# Nanobody variants against a Burkholderiaceae DUF3717 domain-containing protein

The starting design is a nanobody that lies across a helical face and an adjoining loop of a DUF3717 domain-containing protein from Burkholderiaceae. The structures and rankings here are all predictions, with no measured affinities behind them.

Target sequence: MKANYSIADIEQAINYWTSHQAADSNLSLCPAARVLANIYGEMIYRRETSVAADALNGEQSRAIETALHQMELGLAP

Starting design: QLQLVESGGGLVQAGGSMRLSCAASRNIITNPTGWHRQAPGKQRELVAKIFLGLTWYADSVKGRFTISRDNTKNTVYLQMNSLKVEDTAVYYCAALDQSVDTYYWGQGTQVTVSS

Co-folded model of the target and the binder:
């Protein structure tokens, strides 16, 4: 468990969730990608390059930790 | 409110190239964005989309169209190469604000490909 997530960690987690979805003909993001995109947007607004792990809610924490763990294991969503 | 303004359309010969621009009135880095097109008598269809590092293309345009983004200009581009008559359509830029489940659309730009 990391004490902080970098903006690169957030980007990688979003890409994990979105790039392993079935392609479709609309702009929607899956729920996990959506909650991480909100973190990413806040970080850009505040010009921050990291976010403390304890600042994330449960859904956000599950989304990023699941993605990072699955990528370490080479698994798809 | 988010406003999108398309530009770059016009008349082009088959086999030619054209680049469309979609200028957003604010930062859209967290908004999935895409290009749709609607030919006469057809339904509007998504041809390309971009969000962060992910791009997607409809099969009919793969290898010919490239979507890209310049976040410093709040602008999304569609580079269209090897244009065909069947690419003739009104091209619309769209962005999704998922926080309010709202699509924002531009007014469209006409692309006409002549043989």
């Amino acid at each position: 468990m990391k004490a902080n997530y970098s903006i690169a960690d957030i980007e990688q987690a979003i890409n994990y969730w979105t790039s392993h979805q079935a392609a479709d003909s609309n702009l929607s993001l899956c729920p996990a990608a959506r909650v991480l995109a909100n973190i990413y947007g806040e970080m850009i607004y505040r010009r921050e390059t990291s976010v403390a792990a304890d600042a994330l809610n449960g859904e956000q924490s599950r989304a990023i930790e699941t993605a990072l763990h699955q990528m370490e294991l080479g698994l798809a969503p | 409110q988010l406003q999108l303004v398309e530009s770059g359309g016009g008349l082009v010969q088959a086999g030619g190239s054209m680049r469309l621009s979609c200028a957003a009135s604010r930062n859209i880095i967290t908004n999935p964005t895409g290009w749709h097109r609607q030919a006469p008598g057809k339904q509007r269809e998504l041809v390309a989309k971009i969000f962060l590092g992910l791009t997607w293309y409809a099969d009919s345009v793969k290898g010919r169209f490239t979507i890209s983004r310049d976040n410093t200009k709040n602008t999304v581009y569609l580079q269209m190469n090897s244009l065909k008559v069947e690419d003739t359509a009104v091209y619309y830029c769209a962005a999704l604000d998922q926080s309010v489940d709202t699509y924002y659309w531009g007014q469209g730009t006409q692309v006409t490909v002549s043989s």

Numbering is sequential along each chain and follows no antibody scheme. On the helical side, binder I29 and T30 in CDR1 meet target Y40, while F51, L52 and L54 in CDR2 cover the surface around target I14 and T18. In the target's loop, L27 is surrounded by binder P32, K49, L96 and Y103. Binder K49 also forms a salt bridge with target D24, and binder Q98 reaches target L29 and R34. Each mutant is built on the template, the best design so far, and compared with it.

1. I29→Y in CDR1 and Q98→L in CDR3 together rank about level with the template. The tyrosine replaces packing against target Y40 and I44 with a hydrogen bond to Y40. The leucine still touches target L29 but loses glutamine's hydrogen bond to that residue's backbone, while its own backbone bonds to target R34. These exchanges may offset each other, and neither mutation is kept.

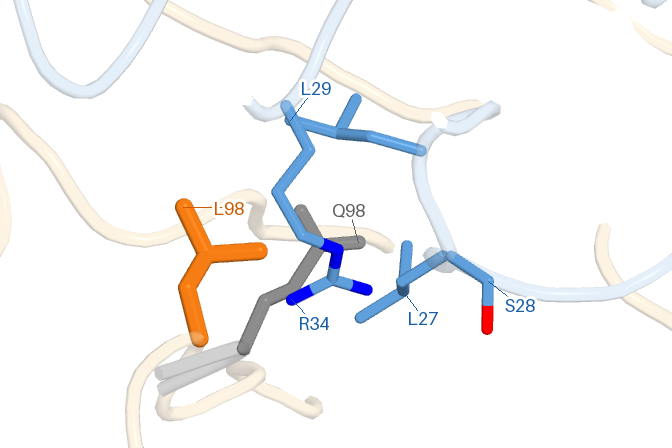
Binder Q98→L beside target L29 and R34, with the old side chain gray, the new one orange and target residues blue. Each close-up shows one of several predicted models, with close polar atoms joined by dashes; some don't hold up in repeat predictions, and the text doesn't count them.

2. L52→F in CDR2, paired with Q98→P, ranks far higher. Phenylalanine keeps leucine's contacts with target I14 and Y40 and extends to E11, while binder F51 gains target T18. Proline stays against target L29 but gives up the hydrogen bond there and the contact with R34. Broader aromatic packing or a stiffer CDR3 could be responsible, but their effects cannot be separated. Both mutations enter the template.

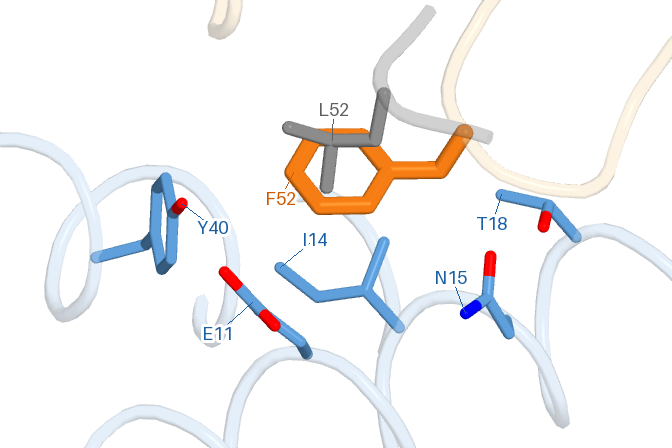
Binder L52→F among target E11, I14 and Y40.

3. L96→V in CDR3 is inferior by the score. Leucine spans target L27 and S28, whereas the shorter valine reaches only L27. A new hydrogen bond from binder D101 to target S28 apparently does not make up for the lost coverage, and L96 stays.

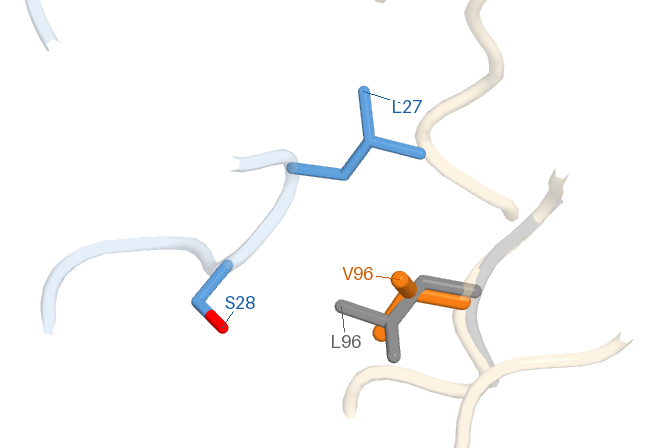
Binder L96→V next to target L27 and S28.

4. The F52→H mutant ranks lower. Histidine still lies against target I14 and Y40 and adds a hydrogen bond to N15, but no longer meets E11. This partly hydrophobic patch seems to prefer the larger, nonpolar ring to an extra polar contact, and the template retains F52.

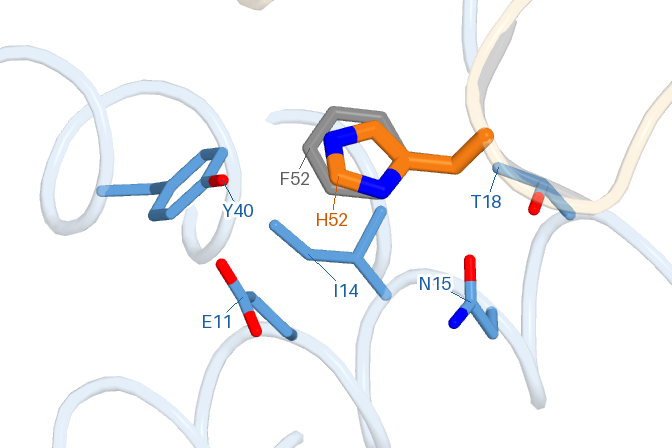
Binder F52→H with target E11, I14, N15 and Y40.

5. F51→E in CDR2 ranks far lower and is dropped. Phenylalanine sits among target I14, T18 and L29, bridging helix and loop. The mutant cannot be placed reliably, so its contacts are unknown. The likely difficulty is that glutamate removes a broad nonpolar surface and brings a charge into a setting poorly suited to it.

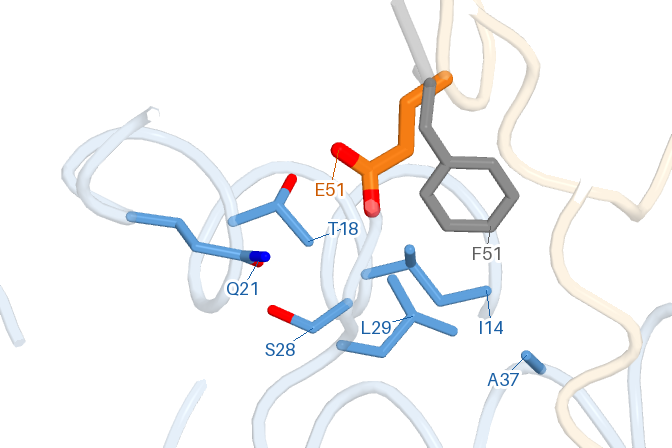
Binder F51→E near target I14, T18, L29 and A37.

6. T30→A in CDR1 is superior by the score. Alanine touches target Y40 just as threonine does, and the gains appear elsewhere: binder I29 meets target I44, and binder F51 meets target A37. The smaller side chain may let the nanobody settle more closely against this helix. A30 is carried forward.

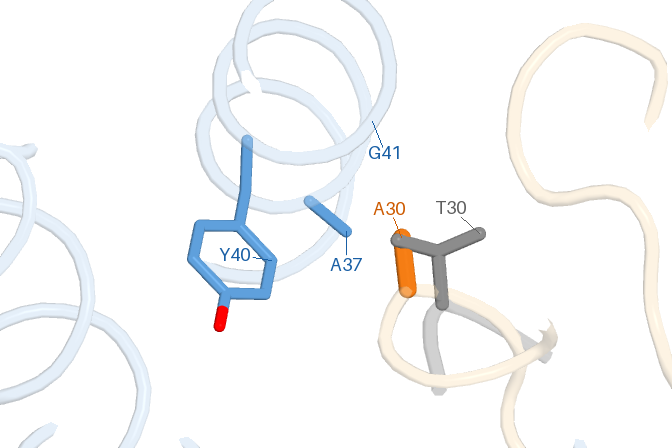
Binder T30→A beside target A37, Y40 and G41.

7. T33→W in CDR1 is far inferior by the score. Either residue only grazes target L27, so the large indole adds no useful contact, and binder I29 loses target I44. The bulk may disturb how CDR1 sits on the nanobody itself. The template keeps T33.

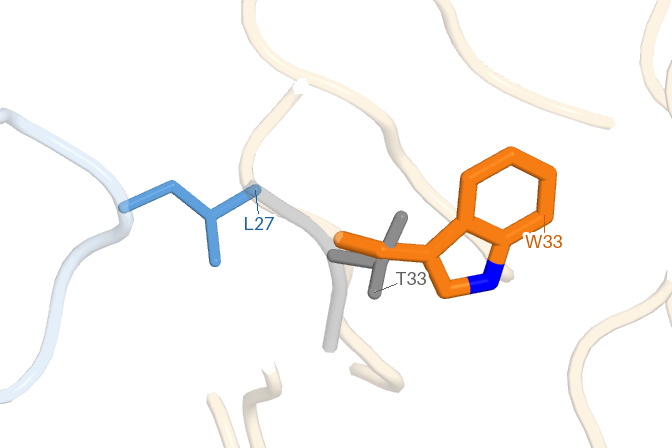
Binder T33→W and target L27.

8. Y103→M in CDR3 ranks lower. Tyrosine both rests against target L27 and hydrogen-bonds to its backbone, while methionine preserves only the packing. This suggests that hydrophobic contact alone does less for the target's loop than a ring carrying a hydrogen-bond donor. Y103 remains.

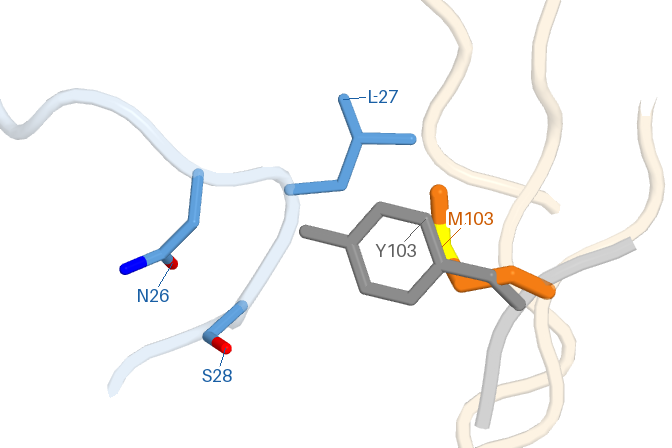
Binder Y103→M alongside target N26, L27 and S28.

9. S99→L in CDR3 leaves the ranking essentially unchanged. The hydrogen bond to target N38 comes from the binder's backbone and survives the substitution. Leucine and binder P98 both gain packing against N38, but covering this polar residue appears to be worth little. The mutation is not adopted.

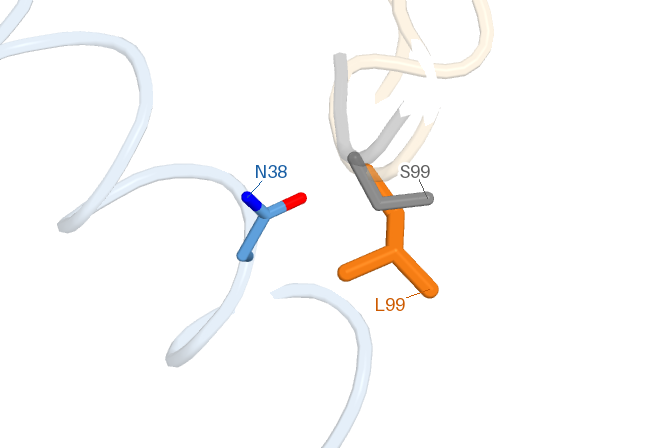
Binder S99→L next to target N38.

10. G53→D in CDR2 ranks higher. Glycine makes backbone hydrogen bonds to target N15 and T18. Aspartate keeps the one to N15 and adds a side-chain hydrogen bond and packing there, as suits a carboxylate facing an amide. This plausibly outweighs losing the T18 bond and the contacts of binder I29 with target I44 and binder F52 with target N15. D53 joins the template.

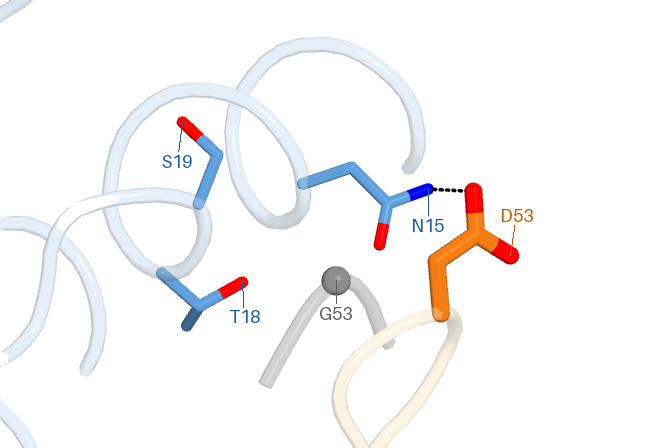
Binder G53→D with target N15, T18 and S19.

11. The CDR2 mutation L54→V is inferior by the score. Leucine lies against target T18, and valine touches both T18 and S19. The contacts do not explain the decline, and the template keeps leucine.

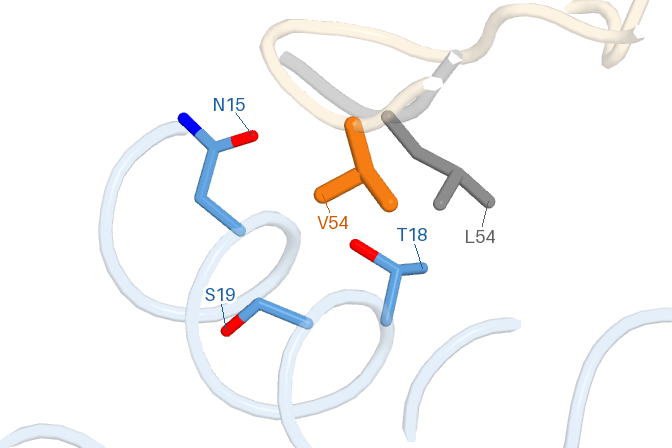
Binder L54→V near target N15, T18 and S19.

12. F52→D ranks far lower and is set aside. The template's ring covers target E11, I14 and Y40, whereas the mutant has no dependable binding arrangement. Aspartate is probably too short and polar to cover I14 and Y40, and its charge may be repelled by E11. As with histidine, the result points to a need for nonpolar bulk.

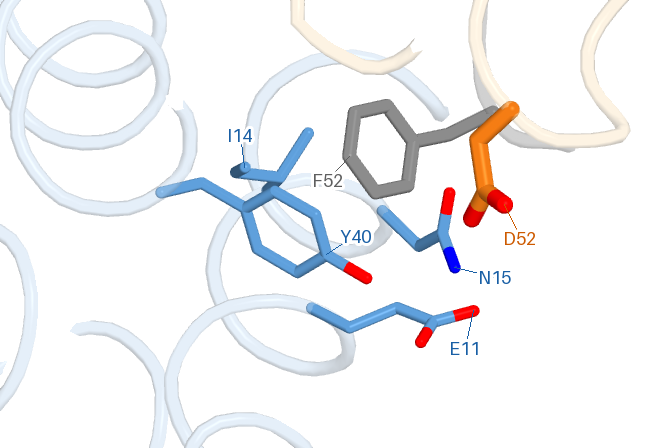
Binder F52→D laid onto the template's pose, with target E11, I14 and Y40.

13. With T33→F, the design ranks lower. Phenylalanine, like threonine, makes only marginal contact with target L27. Nothing in these contacts accounts for the loss, though a ring may be hard to accommodate at this point in the nanobody. Threonine stays.

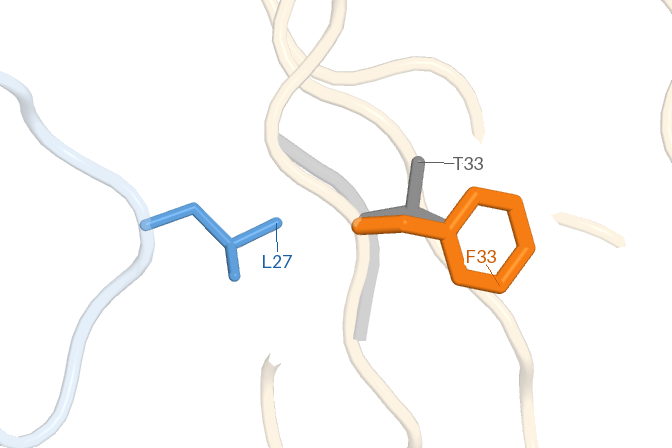
Binder T33→F and target L27.

14. T33→W, now on the template carrying D53, is inferior by the score. Tryptophan again comes no closer to a real contact with target L27 than threonine does, and it is not kept. The penalty is milder than in mutant 7, but the results agree in disfavoring these large aromatics here.

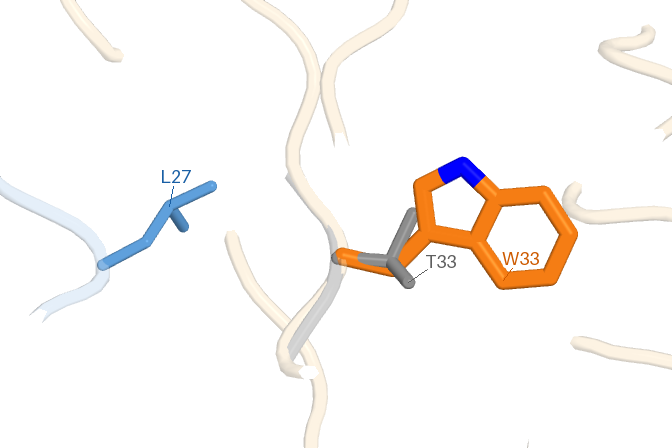
Binder T33→W shown with target L27.

15. A95→Q in CDR3 is far inferior by the score. Alanine scarcely reaches target L27, yet with glutamine the nanobody has no reliable placement on the target. Lost contact is an unlikely cause; the longer, polar side chain may instead disrupt the base of CDR3. A95 is retained.

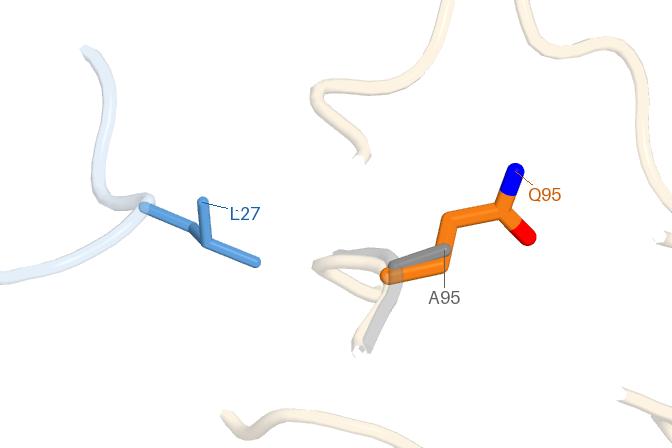
Binder A95→Q laid onto the template's pose, with target L27.

16. P98→E and Y103→S, both in CDR3, together rank far lower. Glutamate trades proline's contact with target A37 for packing against L29 and R34, a hydrogen bond to the L29 backbone and a salt bridge with R34. Binder K49 also gains a salt bridge with target D24. Serine, however, holds no lasting contact where tyrosine gripped target L27, while binder H36 loses target L27 and binder L96 loses target S28. A looser hold on the loop would agree with mutant 8, although removing proline may also contribute. Neither mutation is kept.

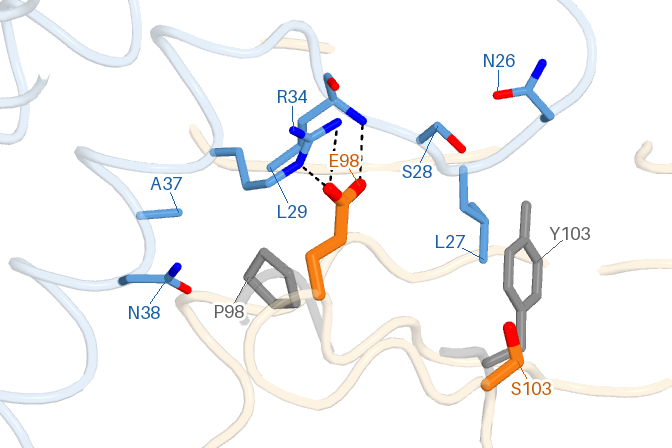
Binder P98→E and Y103→S with target L27, S28, L29, R34 and A37.

17. D101→T in CDR3 ranks far lower and is not adopted. Aspartate only brushes target S28, and threonine only brushes target R34, while the binder's framework residue H36 loses contact with target L27. Such small changes hardly explain so large a drop. Aspartate may help maintain the shape of CDR3.

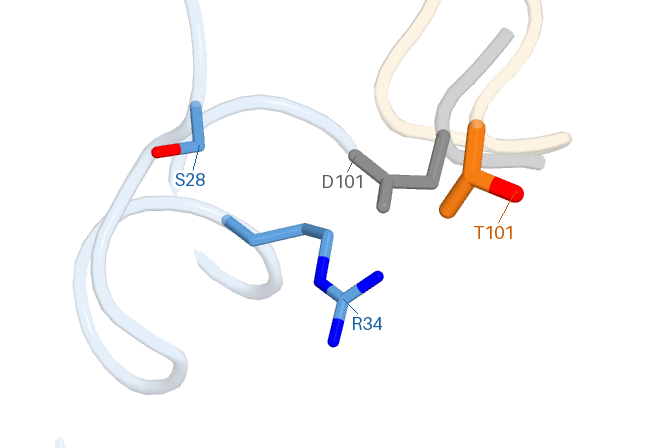
Binder D101→T near target S28 and R34.

The best design overall is mutant 10, which carries T30→A, L52→F, G53→D and Q98→P. It ranks far higher than the starting design, and its interface is predicted with confidence.

Final design: QLQLVESGGGLVQAGGSMRLSCAASRNIIANPTGWHRQAPGKQRELVAKIFFDLTWYADSVKGRFTISRDNTKNTVYLQMNSLKVEDTAVYYCAALDPSVDTYYWGQGTQVTVSS

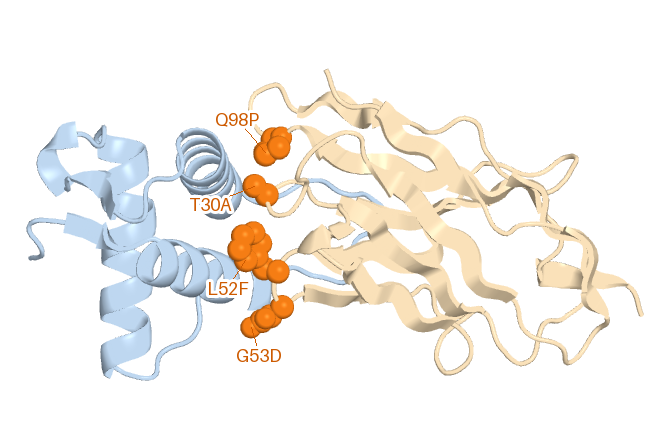
The whole final complex, with the target pale blue, the binder pale orange and the side chains that differ from the start as orange spheres.

On the helical face, the predictions favor nonpolar aromatics in CDR2: F51 against target I14, T18 and L29, and F52 against target E11, I14 and Y40. Beside them, they favor an aspartate at binder position 53 to hydrogen-bond with target N15, and leucine over valine at 54. A small alanine suits binder position 30, facing target Y40.

At the loop, the predictions favor enclosing target L27. Binder L96 supplies the reach to span it and S28, and binder Y103 combines packing with a hydrogen bond to its backbone. Binder P32, H36 and K49 complete the enclosure, and L46 and W56 flank the loop, though none of these is varied here. Binder P98 is supported only in combination with F52, and position 99, which bonds to target N38 through its backbone, accepts serine or leucine.

The changes to avoid in the binder, by these predictions, are acidic residues at 51 or 52, histidine at 52, a shorter side chain at 96 and loss of the tyrosine at 103. Added hydrogen bonds or salt bridges do not rescue the mutants that give up packing at 52, 96 or 103. The predictions also favor keeping binder T33, A95 and D101, which hardly meet the target but may support the loops that do.